Designing an antibody Fv against a nucleotidyltransferase domain

The target was a nucleotidyltransferase domain-containing protein from Desulfovibrionales, possibly a single domain of it.

Target sequence: MDTQEALALARDYVYRVKQILDYDSAYLFGSYAAGHQDQYSDVDIGIIVSETDENYLNLMKNLYRIRRELDVRIEPHLYIQGHDPLDFAEYVVKSGIRL

Starting antibody: VH: EVQLVQSGAEVKKPGASVKVSCKASGYTSKYGFTYWVRQAPGQGLEWIGEIALFDGSTNFNEKFKSRATLTVDTSTSTAYLELSSLRSEDTAVYYCARGLYLAYWGQGTLVTVSS VL: DIQMTQSPSSLSASVGDRVTITCKASQNIYKALAWFQQKPGKAPKGLIYSASSLQSGVPSRFSGSGSGTDFTLTISSLQPEDFATYYCQQDETTSWTFGQGTKVEIK

The predicted pose of the binder on its target:
């Protein structure tokens, strides 16, 4: 799978996620965004949300359900603003392709 | 409490260099960036560039790329902007910023370039 | 580079007024647009990111809208502390650019 195919897959994924989660932004990052992918590479998708009262584990459960329904190579990463003490979301935003 | 504290005001002659420091406290980052923005007196904001804390990689506004150097010392949580070959039009307040969507800003450092 | 053009350059308004500031990008930036407030002698303060999302602690009288090339910051009921200069900024590309600013002054 090349970067263009990964982008198409990632865009389908975040479209489905938007129906259940009002996220602020989403990014394809990691090896596919950098062009260093191989046949075993995950499709890393970062999803950034504002502060929320919703349970993190329940959100991740739904993200993994949508992953399972679409393509198991997808690896979702959920970042809630105010709860990212190492600033990994900032890396995702700067290094990724906006979806 | 997150604080970015910058070094004090500087007066320089044309052709000299200046090095502005930005020390972060109350904030630990591995994957974040330090951003540098300047503002000439009475003017708008101008992005200079940024440095990744993780690996020291940089992006620059092309206008500054030949004269600007960005470094970070993770042991002291301090980032540095060095600008060389100063001109009078480099007179500005220099800001550092950190965090997603520029959440945290330093107090600014006035650099005055005059003969 | 993506050029960001704000309108108006300045405006005069009274407390309680509805204020609208526009920002136009020279090319499609999707929703990668932020708004900043700056008071004299102070660093800028983030208000809005991703075109319409409020930064933490920003009063709900501030709102943002738009996508593509045309964006708007609205202050629904101007307060005394809102007299400042406002900047838009695109973060779609690695080469960030700011609008020239809009000064909001007391009438």
């Amino acid at each position: 799978m090349d970067t263009q195919e990964a982008l198409a897959l990632a865009r389908d994924y975040v479209y489905r996620v938007k129906q259940i989660l009002d996220y602020d932004s989403a990014y394809l990052f990691g090896s596919y965004a950098a062009g260093h992918q191989d046949q075993y590479s995950d499709v890393d998708i970062g999803i950034i949300v504002s502060e929320t009262d919703e349970n993190y584990l329940n959100l991740m459960k739904n993200l993994y359900r949508i992953r399972r329904e679409l393509d198991v190579r997808i690896e979702p990463h959920l970042y809630i603003q105010g709860h990212d003490p190492l600033d990994f979301a900032e890396y995702v935003v700067k290094s990724g392709i906006r979806l | 409490e997150v604080q970015l504290v910058q070094s004090g005001a500087e007066v320089k002659k044309p052709g000299a260099s200046v090095k502005v420091s930005c020390k972060a406290s109350g904030y630990t980052s591995k994957y974040g960036f330090t951003y540098w923005v300047r503002q000439a007196p009475g003017q708008g904001l101008e992005w200079i560039g940024e440095i990744a804390l993780f690996d020291g990689s940089t992006n620059f506004n092309e206008k500054f790329k030949s004269r600007a150097t960005l470094t970070v010392d993770t042991s002291t949580s301090t980032a540095y902007l060095e600008l060389s070959s100063l001109r009078s039009e480099d007179t500005a307040v220099y800001y550092c910023a950190r965090g997603l969507y520029l959440a945290y800003w330093g107090q600014g450092t006035l650099v005055t370039v005059s003969s | 580079d993506i050029q960001m053009t704000q309108s108006p350059s300045s405006l005069s308004a009274s407390v309680g007024d509805r204020v609208t500031i526009t920002c136009k990008a020279s090319q499609n930036i999707y929703k990668a647009l932020a708004w900043f407030q700056q008071k004299p002698g102070k660093a800028p303060k983030g208000l809005i990111y991703s075109a319409s999302s409020l930064q933490s602690g920003v009063p709900s009288r501030f709102s943002g809208s738009g996508s593509g090339t045309d964006f708007t910051l609205t202050i629904s009921s101007l307060q005394p502390e809102d007299f400042a200069t406002y900047y838009c900024q695109q973060d779609e590309t690695t080469s960030w650019t700011f609008g020239q600013g809009t000064k909001v002054e007391i009438k």

The site combined a helical stretch from Phe88 to Lys94, the strand residues Asp24, Ser25 and Tyr27, and loop residues including Ser50, Gln81, Leu86, Asp87 and Arg98. Numbering runs sequentially along each chain; antibody residues carry VH or VL, and unprefixed residues belong to the target. All structures, and all judgments of whether binding rose, fell or held, were computed rather than measured.

Initially, VH CDR1 lay along Leu86 to Lys94, VH Glu50 formed a salt bridge with Lys94, and VH Leu100 packed against Glu90 and Val93. VL Tyr49 and VL Ser53 met Asp24. This was the first working design.

The first trial changed VH tyrosine 27 to asparagine, VH glycine 32 to valine and VL tyrosine 49 to aspartate. The calculation strongly disfavored it. VH Tyr27 had hydrogen-bonded to Asp87, and framework residue VL Tyr49 to Asp24, Ser50 and Gln81. Shorter replacements might not have reached, and aspartate could have repelled Asp24. The variant had no reliable pose, so these explanations remained inferences.

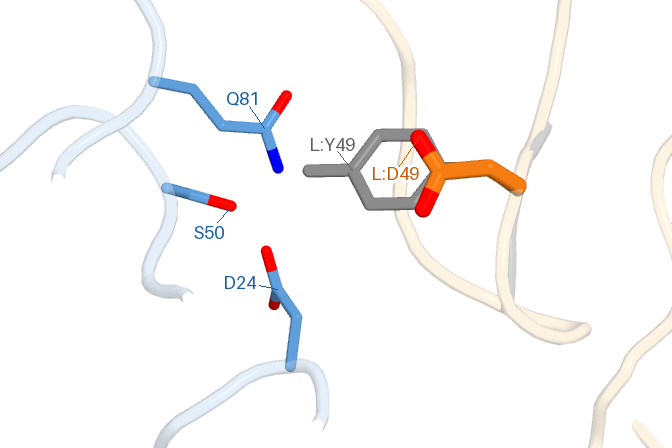
VL tyrosine 49 to aspartate near Asp24, Ser50 and Gln81, with the old side chain gray, the new one orange and the target blue. Throughout, dashed lines are the polar contacts of just the one model drawn; some don't hold up in repeat predictions, and the text doesn't count them.

Trial 2 swapped VH threonine 28 to glutamine, VH glycine 99 to aspartate and VL glutamate 92 to glutamine, and was heavily disfavored. The originals had only brushed Pro85 and Leu86, Glu90, and Arg98, respectively. No dependable complex emerged, perhaps because one acid was added near Glu90 and another removed near Arg98.

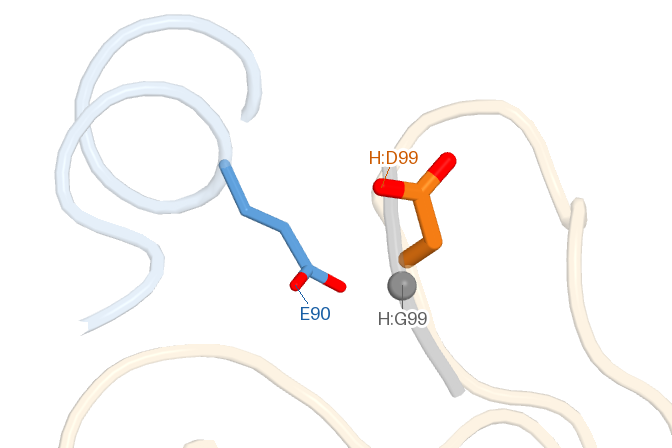
VH glycine 99 to aspartate beside Glu90.

In trial 3, VH tyrosine 27 to leucine, VH phenylalanine 33 to tyrosine and VH tyrosine 101 to leucine were together sharply disfavored. VH Leu27 could not supply the side-chain hydrogen bond to Asp87. VH Phe33 had rested on Glu90 and Lys94, while VH Tyr101, in CDR3, had grazed Ser25 and Gln81. The new pose was uncertain, and no swap could be singled out.

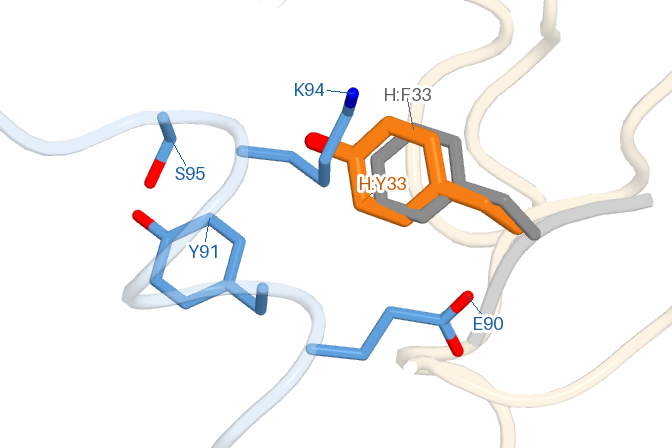
VH phenylalanine 33 to tyrosine with Glu90, Tyr91 and Lys94.

Trial 4 combined VH phenylalanine 33 to valine, VH tyrosine 35 to asparagine and VL lysine 31 to asparagine. It was strongly disfavored. Both rings had packed on Glu90, and VH Tyr35 had also hydrogen-bonded to it, whereas VL Lys31 had scarcely reached Arg98. Smaller side chains plausibly left the helix uncovered, though no trustworthy structure showed this.

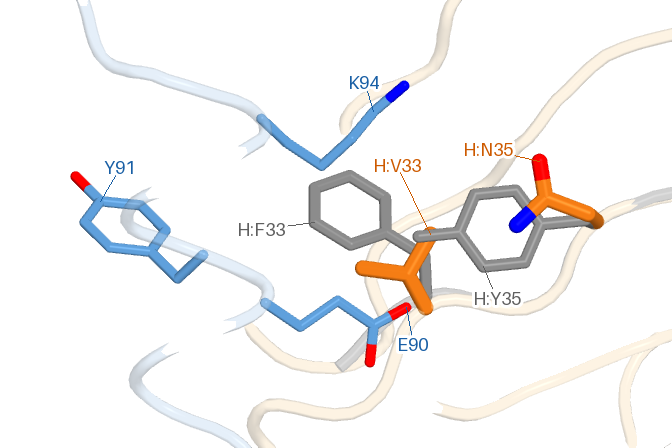
VH phenylalanine 33 to valine and VH tyrosine 35 to asparagine near Glu90, Tyr91 and Lys94.

Trial 5 made four swaps: VH serine 29 to arginine, VH glycine 32 to valine, VH phenylalanine 33 to tryptophan and VL tyrosine 49 to serine. The calculation disfavored them by a wide margin and could not place the antibody reliably. VH Ser29 had hydrogen-bonded to Asp87, and VH Gly32 had sat near Leu86, Asp87 and Glu90. Added bulk may have crowded this loop, while VL lost a ring that had covered Asp24 and Gln81.

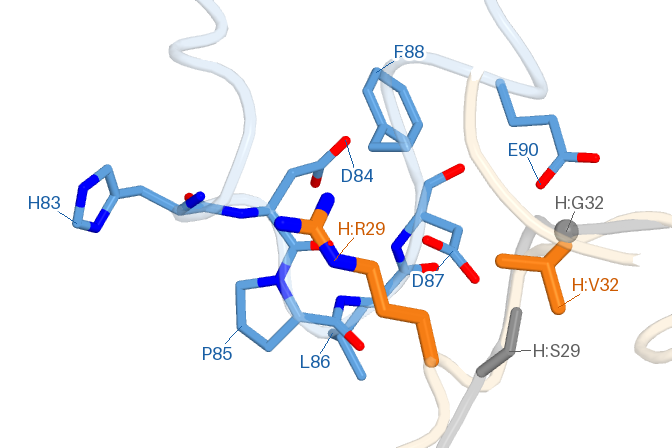
VH serine 29 to arginine and VH glycine 32 to valine near Leu86, Asp87 and Glu90.

VH tyrosine 35 to glycine, VL alanine 32 to glutamine and VL serine 53 to arginine made up trial 6, which was heavily disfavored. Glycine removed a side chain bonded to Glu90. VL Ser53 had bonded to Asp24; arginine suited that charge but may have been too long. The binding mode was left unresolved.

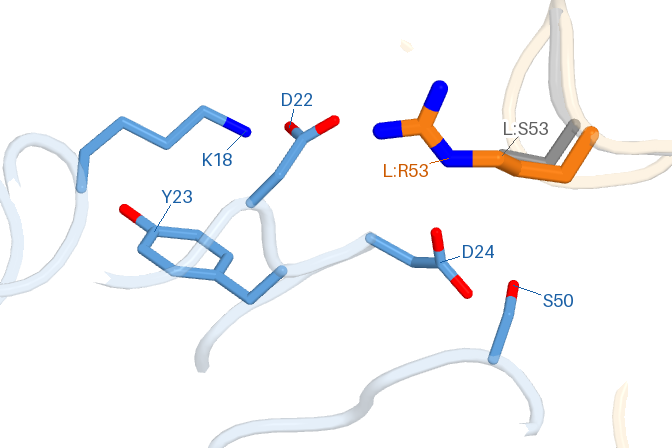
VL serine 53 to arginine near Asp22, Tyr23, Asp24 and Ser50.

Trial 7 changed VH serine 29 to histidine, VH tyrosine 101 to asparagine and VL tyrosine 49 to phenylalanine. It was disfavored, though less severely than the preceding trials. Phenylalanine kept the ring but lacked the hydroxyl for bonding around Asp24, and histidine may have missed serine's bond to Asp87. Again the pose was doubtful.

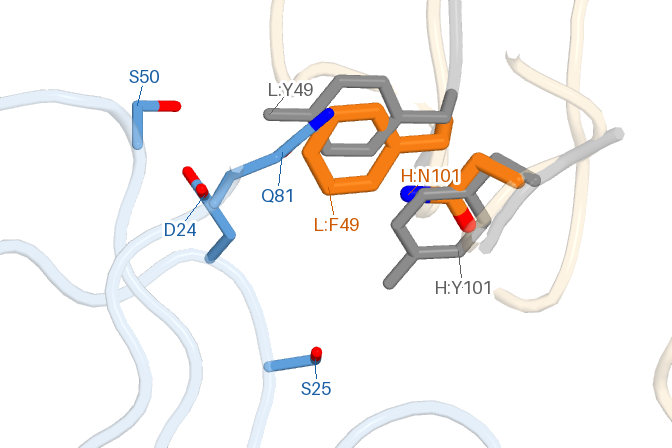
VL tyrosine 49 to phenylalanine and VH tyrosine 101 to asparagine with Asp24, Ser25, Ser50 and Gln81.

Trial 8 took VH lysine 30 to aspartate, VH leucine 100 to serine and VL tyrosine 49 to phenylalanine, and the calculation strongly disfavored the set. Besides losing the same hydroxyl, it gave up the leucine that had packed on Glu90 and Val93 and put an acid near Leu86 on an already acidic loop. Any of these might explain why no convincing complex formed.

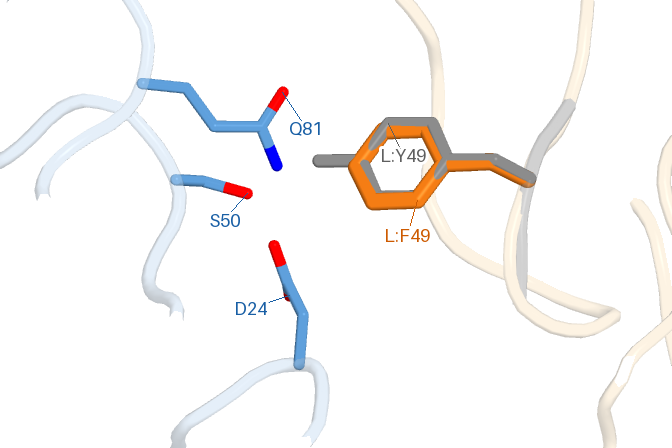
VL tyrosine 49 to phenylalanine beside Asp24, Ser50 and Gln81.

For trial 9, the swaps were VH glycine 99 to aspartate, VH tyrosine 101 to glutamine and VL alanine 32 to leucine. They were sharply disfavored. All three originals had touched the target only lightly, so lost contacts explained little. Repulsion from Glu90 was again possible, but there was no firm pose to inspect.

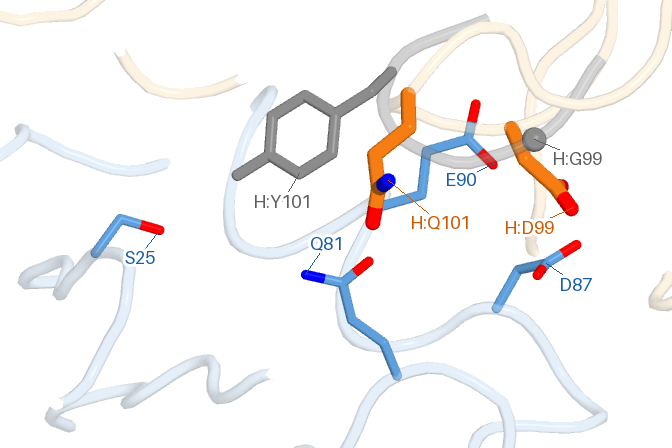
VH tyrosine 101 to glutamine and VH glycine 99 to aspartate near Ser25, Gln81, Asp87 and Glu90.

Trial 10 swapped VH tyrosine 27 to phenylalanine, VH leucine 100 to valine and VH tyrosine 101 to leucine. The calculation weighed heavily against it and found no secure placement. VH Phe27 lacked a hydroxyl for Asp87, and VH Val100 had less reach toward Glu90 and Val93. Even conservative swaps can remove the atoms that make a contact.

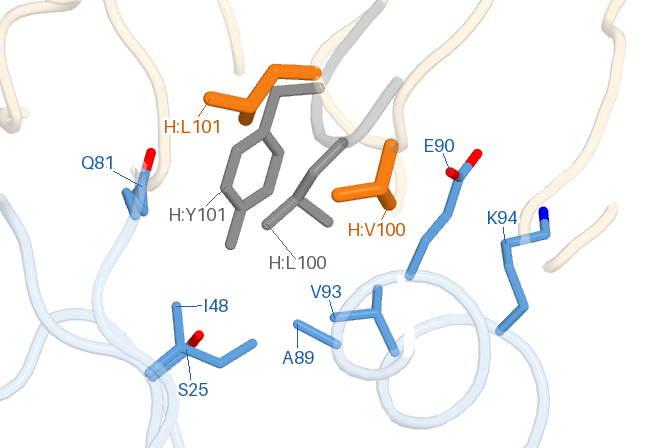
VH leucine 100 to valine and VH tyrosine 101 to leucine near Ser25, Gln81, Glu90 and Val93.

In trial 11, VH glycine 99 to methionine, VH tyrosine 101 to aspartate and VL serine 53 to tryptophan were strongly disfavored. Large side chains replaced small ones beside Glu90 and Asp24, where VL Ser53 had made a hydrogen bond. Crowding was a reasonable guess, since the structure could not be predicted with confidence.

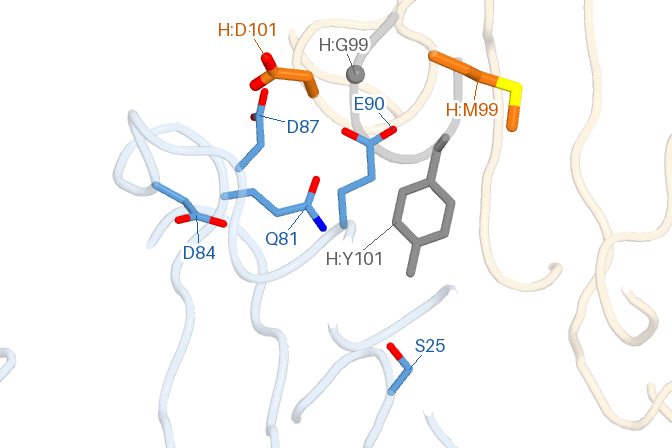
VH tyrosine 101 to aspartate and VH glycine 99 to methionine near Ser25, Gln81 and Glu90.

Trial 12 changed VH lysine 30 to isoleucine, VH phenylalanine 33 to tyrosine and VL threonine 93 to serine. The calculation favored it, and it became the working design. VH Ile30 packed against Leu86, which lysine had only skimmed, a natural hydrophobic pairing. VH Tyr33 preserved the packing on Glu90 and Lys94 and the backbone hydrogen bond to Glu90, suggesting that tyrosine alone had not spoiled trial 3. VH Glu50 gained packing on Lys94, while VL position 93 stayed out of steady contact. Credit belonged to the set.

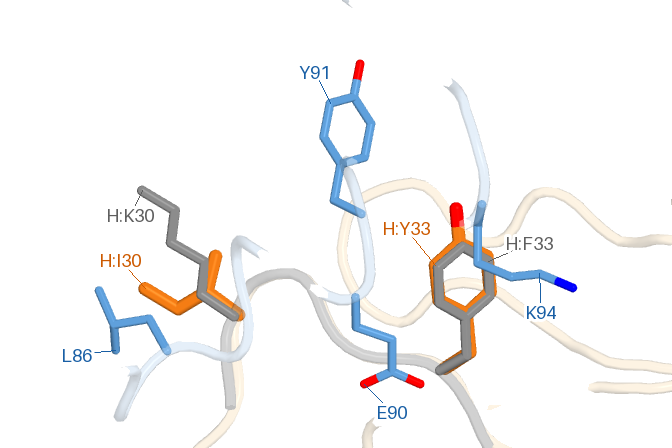
VH phenylalanine 33 to tyrosine and VH lysine 30 to isoleucine with Leu86, Glu90, Tyr91 and Lys94.

Trial 13 combined VH alanine 103 to arginine, VL alanine 32 to arginine, VL serine 95 to proline and VL tryptophan 96 to glutamine. It was strongly favored, and all four swaps entered the working design. VL Arg32 reached Val93 and packed there, despite the like charge of nearby Arg98. VH Arg103 just reached Gly82, VL Pro95 made no steady contact, and VL Gln96 gave up most of tryptophan's contact with Lys94.

Elsewhere, new packing joined VH Ser29 to Asp87, VL Tyr30 to Arg98 and VL Tyr49 to Ser50. VH Tyr31 stopped packing on Leu86, as did VH Leu100 on Val93, and VH Tyr33 lost its backbone bond. The antibody seemed to have settled differently, so the gain could not be traced to one swap.

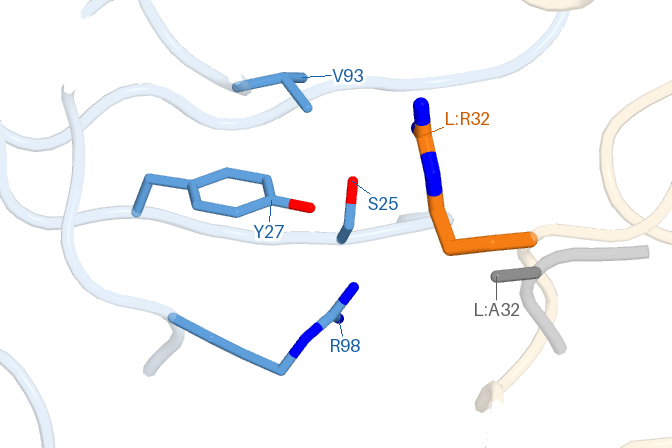
VL alanine 32 to arginine with Ser25, Tyr27, Val93 and Arg98.

Trial 14 swapped VH isoleucine 30 to tryptophan, VH glycine 32 to tyrosine and VL glutamate 92 to glutamine. It was heavily disfavored, with no credible pose. VH Ile30 had held Leu86 through packing and a backbone hydrogen bond, which two bulky rings could have disturbed. VL Glu92 had by now formed a salt bridge with Arg98, something neutral glutamine could not do.

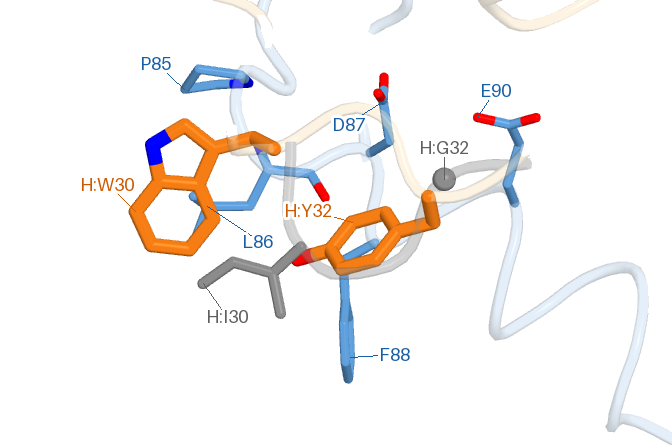
VH glycine 32 to tyrosine and VH isoleucine 30 to tryptophan near Leu86, Asp87 and Glu90.

Trial 15 brought VH tyrosine 33 to threonine, VL arginine 32 to tyrosine and VL serine 50 to asparagine, which the calculation sharply disfavored. The old residues had respectively covered Glu90 and Lys94, packed on Val93, and hydrogen-bonded to Asp24 and Gln81. Relieving the like charge near Arg98 evidently did not compensate for altering all three, and the pose became unreliable.

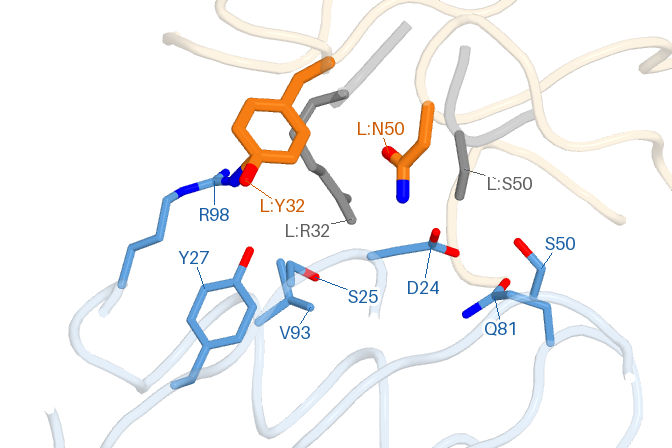
VL arginine 32 to tyrosine and VL serine 50 to asparagine near Asp24, Gln81, Val93 and Arg98.

In trial 16, VH threonine 34 to valine, VL glutamine 55 to arginine and VL aspartate 91 to serine were favored and carried into the working design. None of these positions touched the target steadily, before or after. However, VL Arg32 gained hydrogen bonds to Ser25 and Tyr27. The effect was presumably indirect; removing the acid at VL 91 may have freed that arginine.

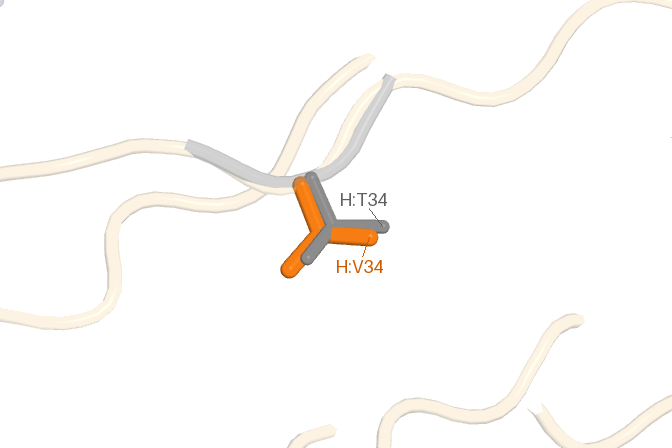
VH threonine 34 to valine, with no target residue close enough to draw.

Trial 17 changed VH isoleucine 30 to leucine, VH arginine 103 to lysine and VL serine 50 to arginine. The calculation strongly disfavored it and yielded no dependable pose. The VH swaps were conservative, near Leu86 and Gly82. VL Ser50 had fitted closely against Asp24 and Gln81, where arginine may have been too large despite its complementary charge.

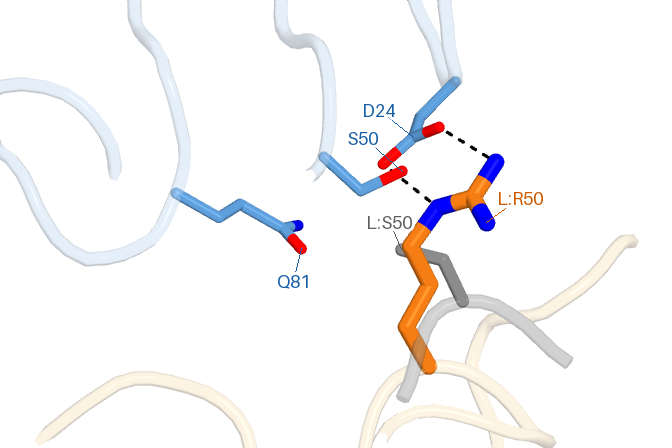
VL serine 50 to arginine beside Asp24, Ser50 and Gln81.

The best design overall came from trial 16 and included the swaps of trials 12 and 13. It was strongly favored over the start, with a confidently predicted interface.

Final antibody: VH: EVQLVQSGAEVKKPGASVKVSCKASGYTSIYGYVYWVRQAPGQGLEWIGEIALFDGSTNFNEKFKSRATLTVDTSTSTAYLELSSLRSEDTAVYYCARGLYLRYWGQGTLVTVSS VL: DIQMTQSPSSLSASVGDRVTITCKASQNIYKRLAWFQQKPGKAPKGLIYSASSLRSGVPSRFSGSGSGTDFTLTISSLQPEDFATYYCQQSESTPQTFGQGTKVEIK

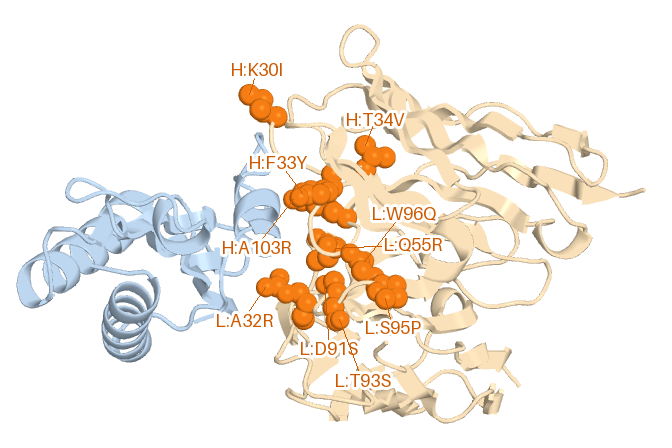
The final complex, with the target pale blue, the antibody pale orange and side chains that differ from the start as orange spheres.

On the VH side, the predictions favored hydroxyl side chains at positions 27 and 29 for Asp87, isoleucine at 30 against Leu86, and tyrosine at 31 over Phe88 and Tyr91, with positions 30 and 31 bonding to the Leu86 backbone. The helix was served by an aromatic ring at VH 33, a hydrogen bond from VH Tyr35 to Glu90, packing from VH Leu100, and the salt bridge from VH Glu50 to Lys94.

On the VL side, they favored Arg32 reaching Ser25, Tyr27 and Val93, with VL Tyr30 and VL Glu92 engaging Arg98. Around Asp24, Ser50 and Gln81 they favored VL Tyr49, which finally bonded to the Glu51 backbone, and small serines at VL 50 and 53.

Since every swap was tested in company, the cautions were provisional. The predictions argued against enlarging VH Gly32, VH Gly99 or the contacting serines, replacing VH Tyr101, stripping hydroxyls from hydrogen-bonding tyrosines, and adding acids beside the target's own.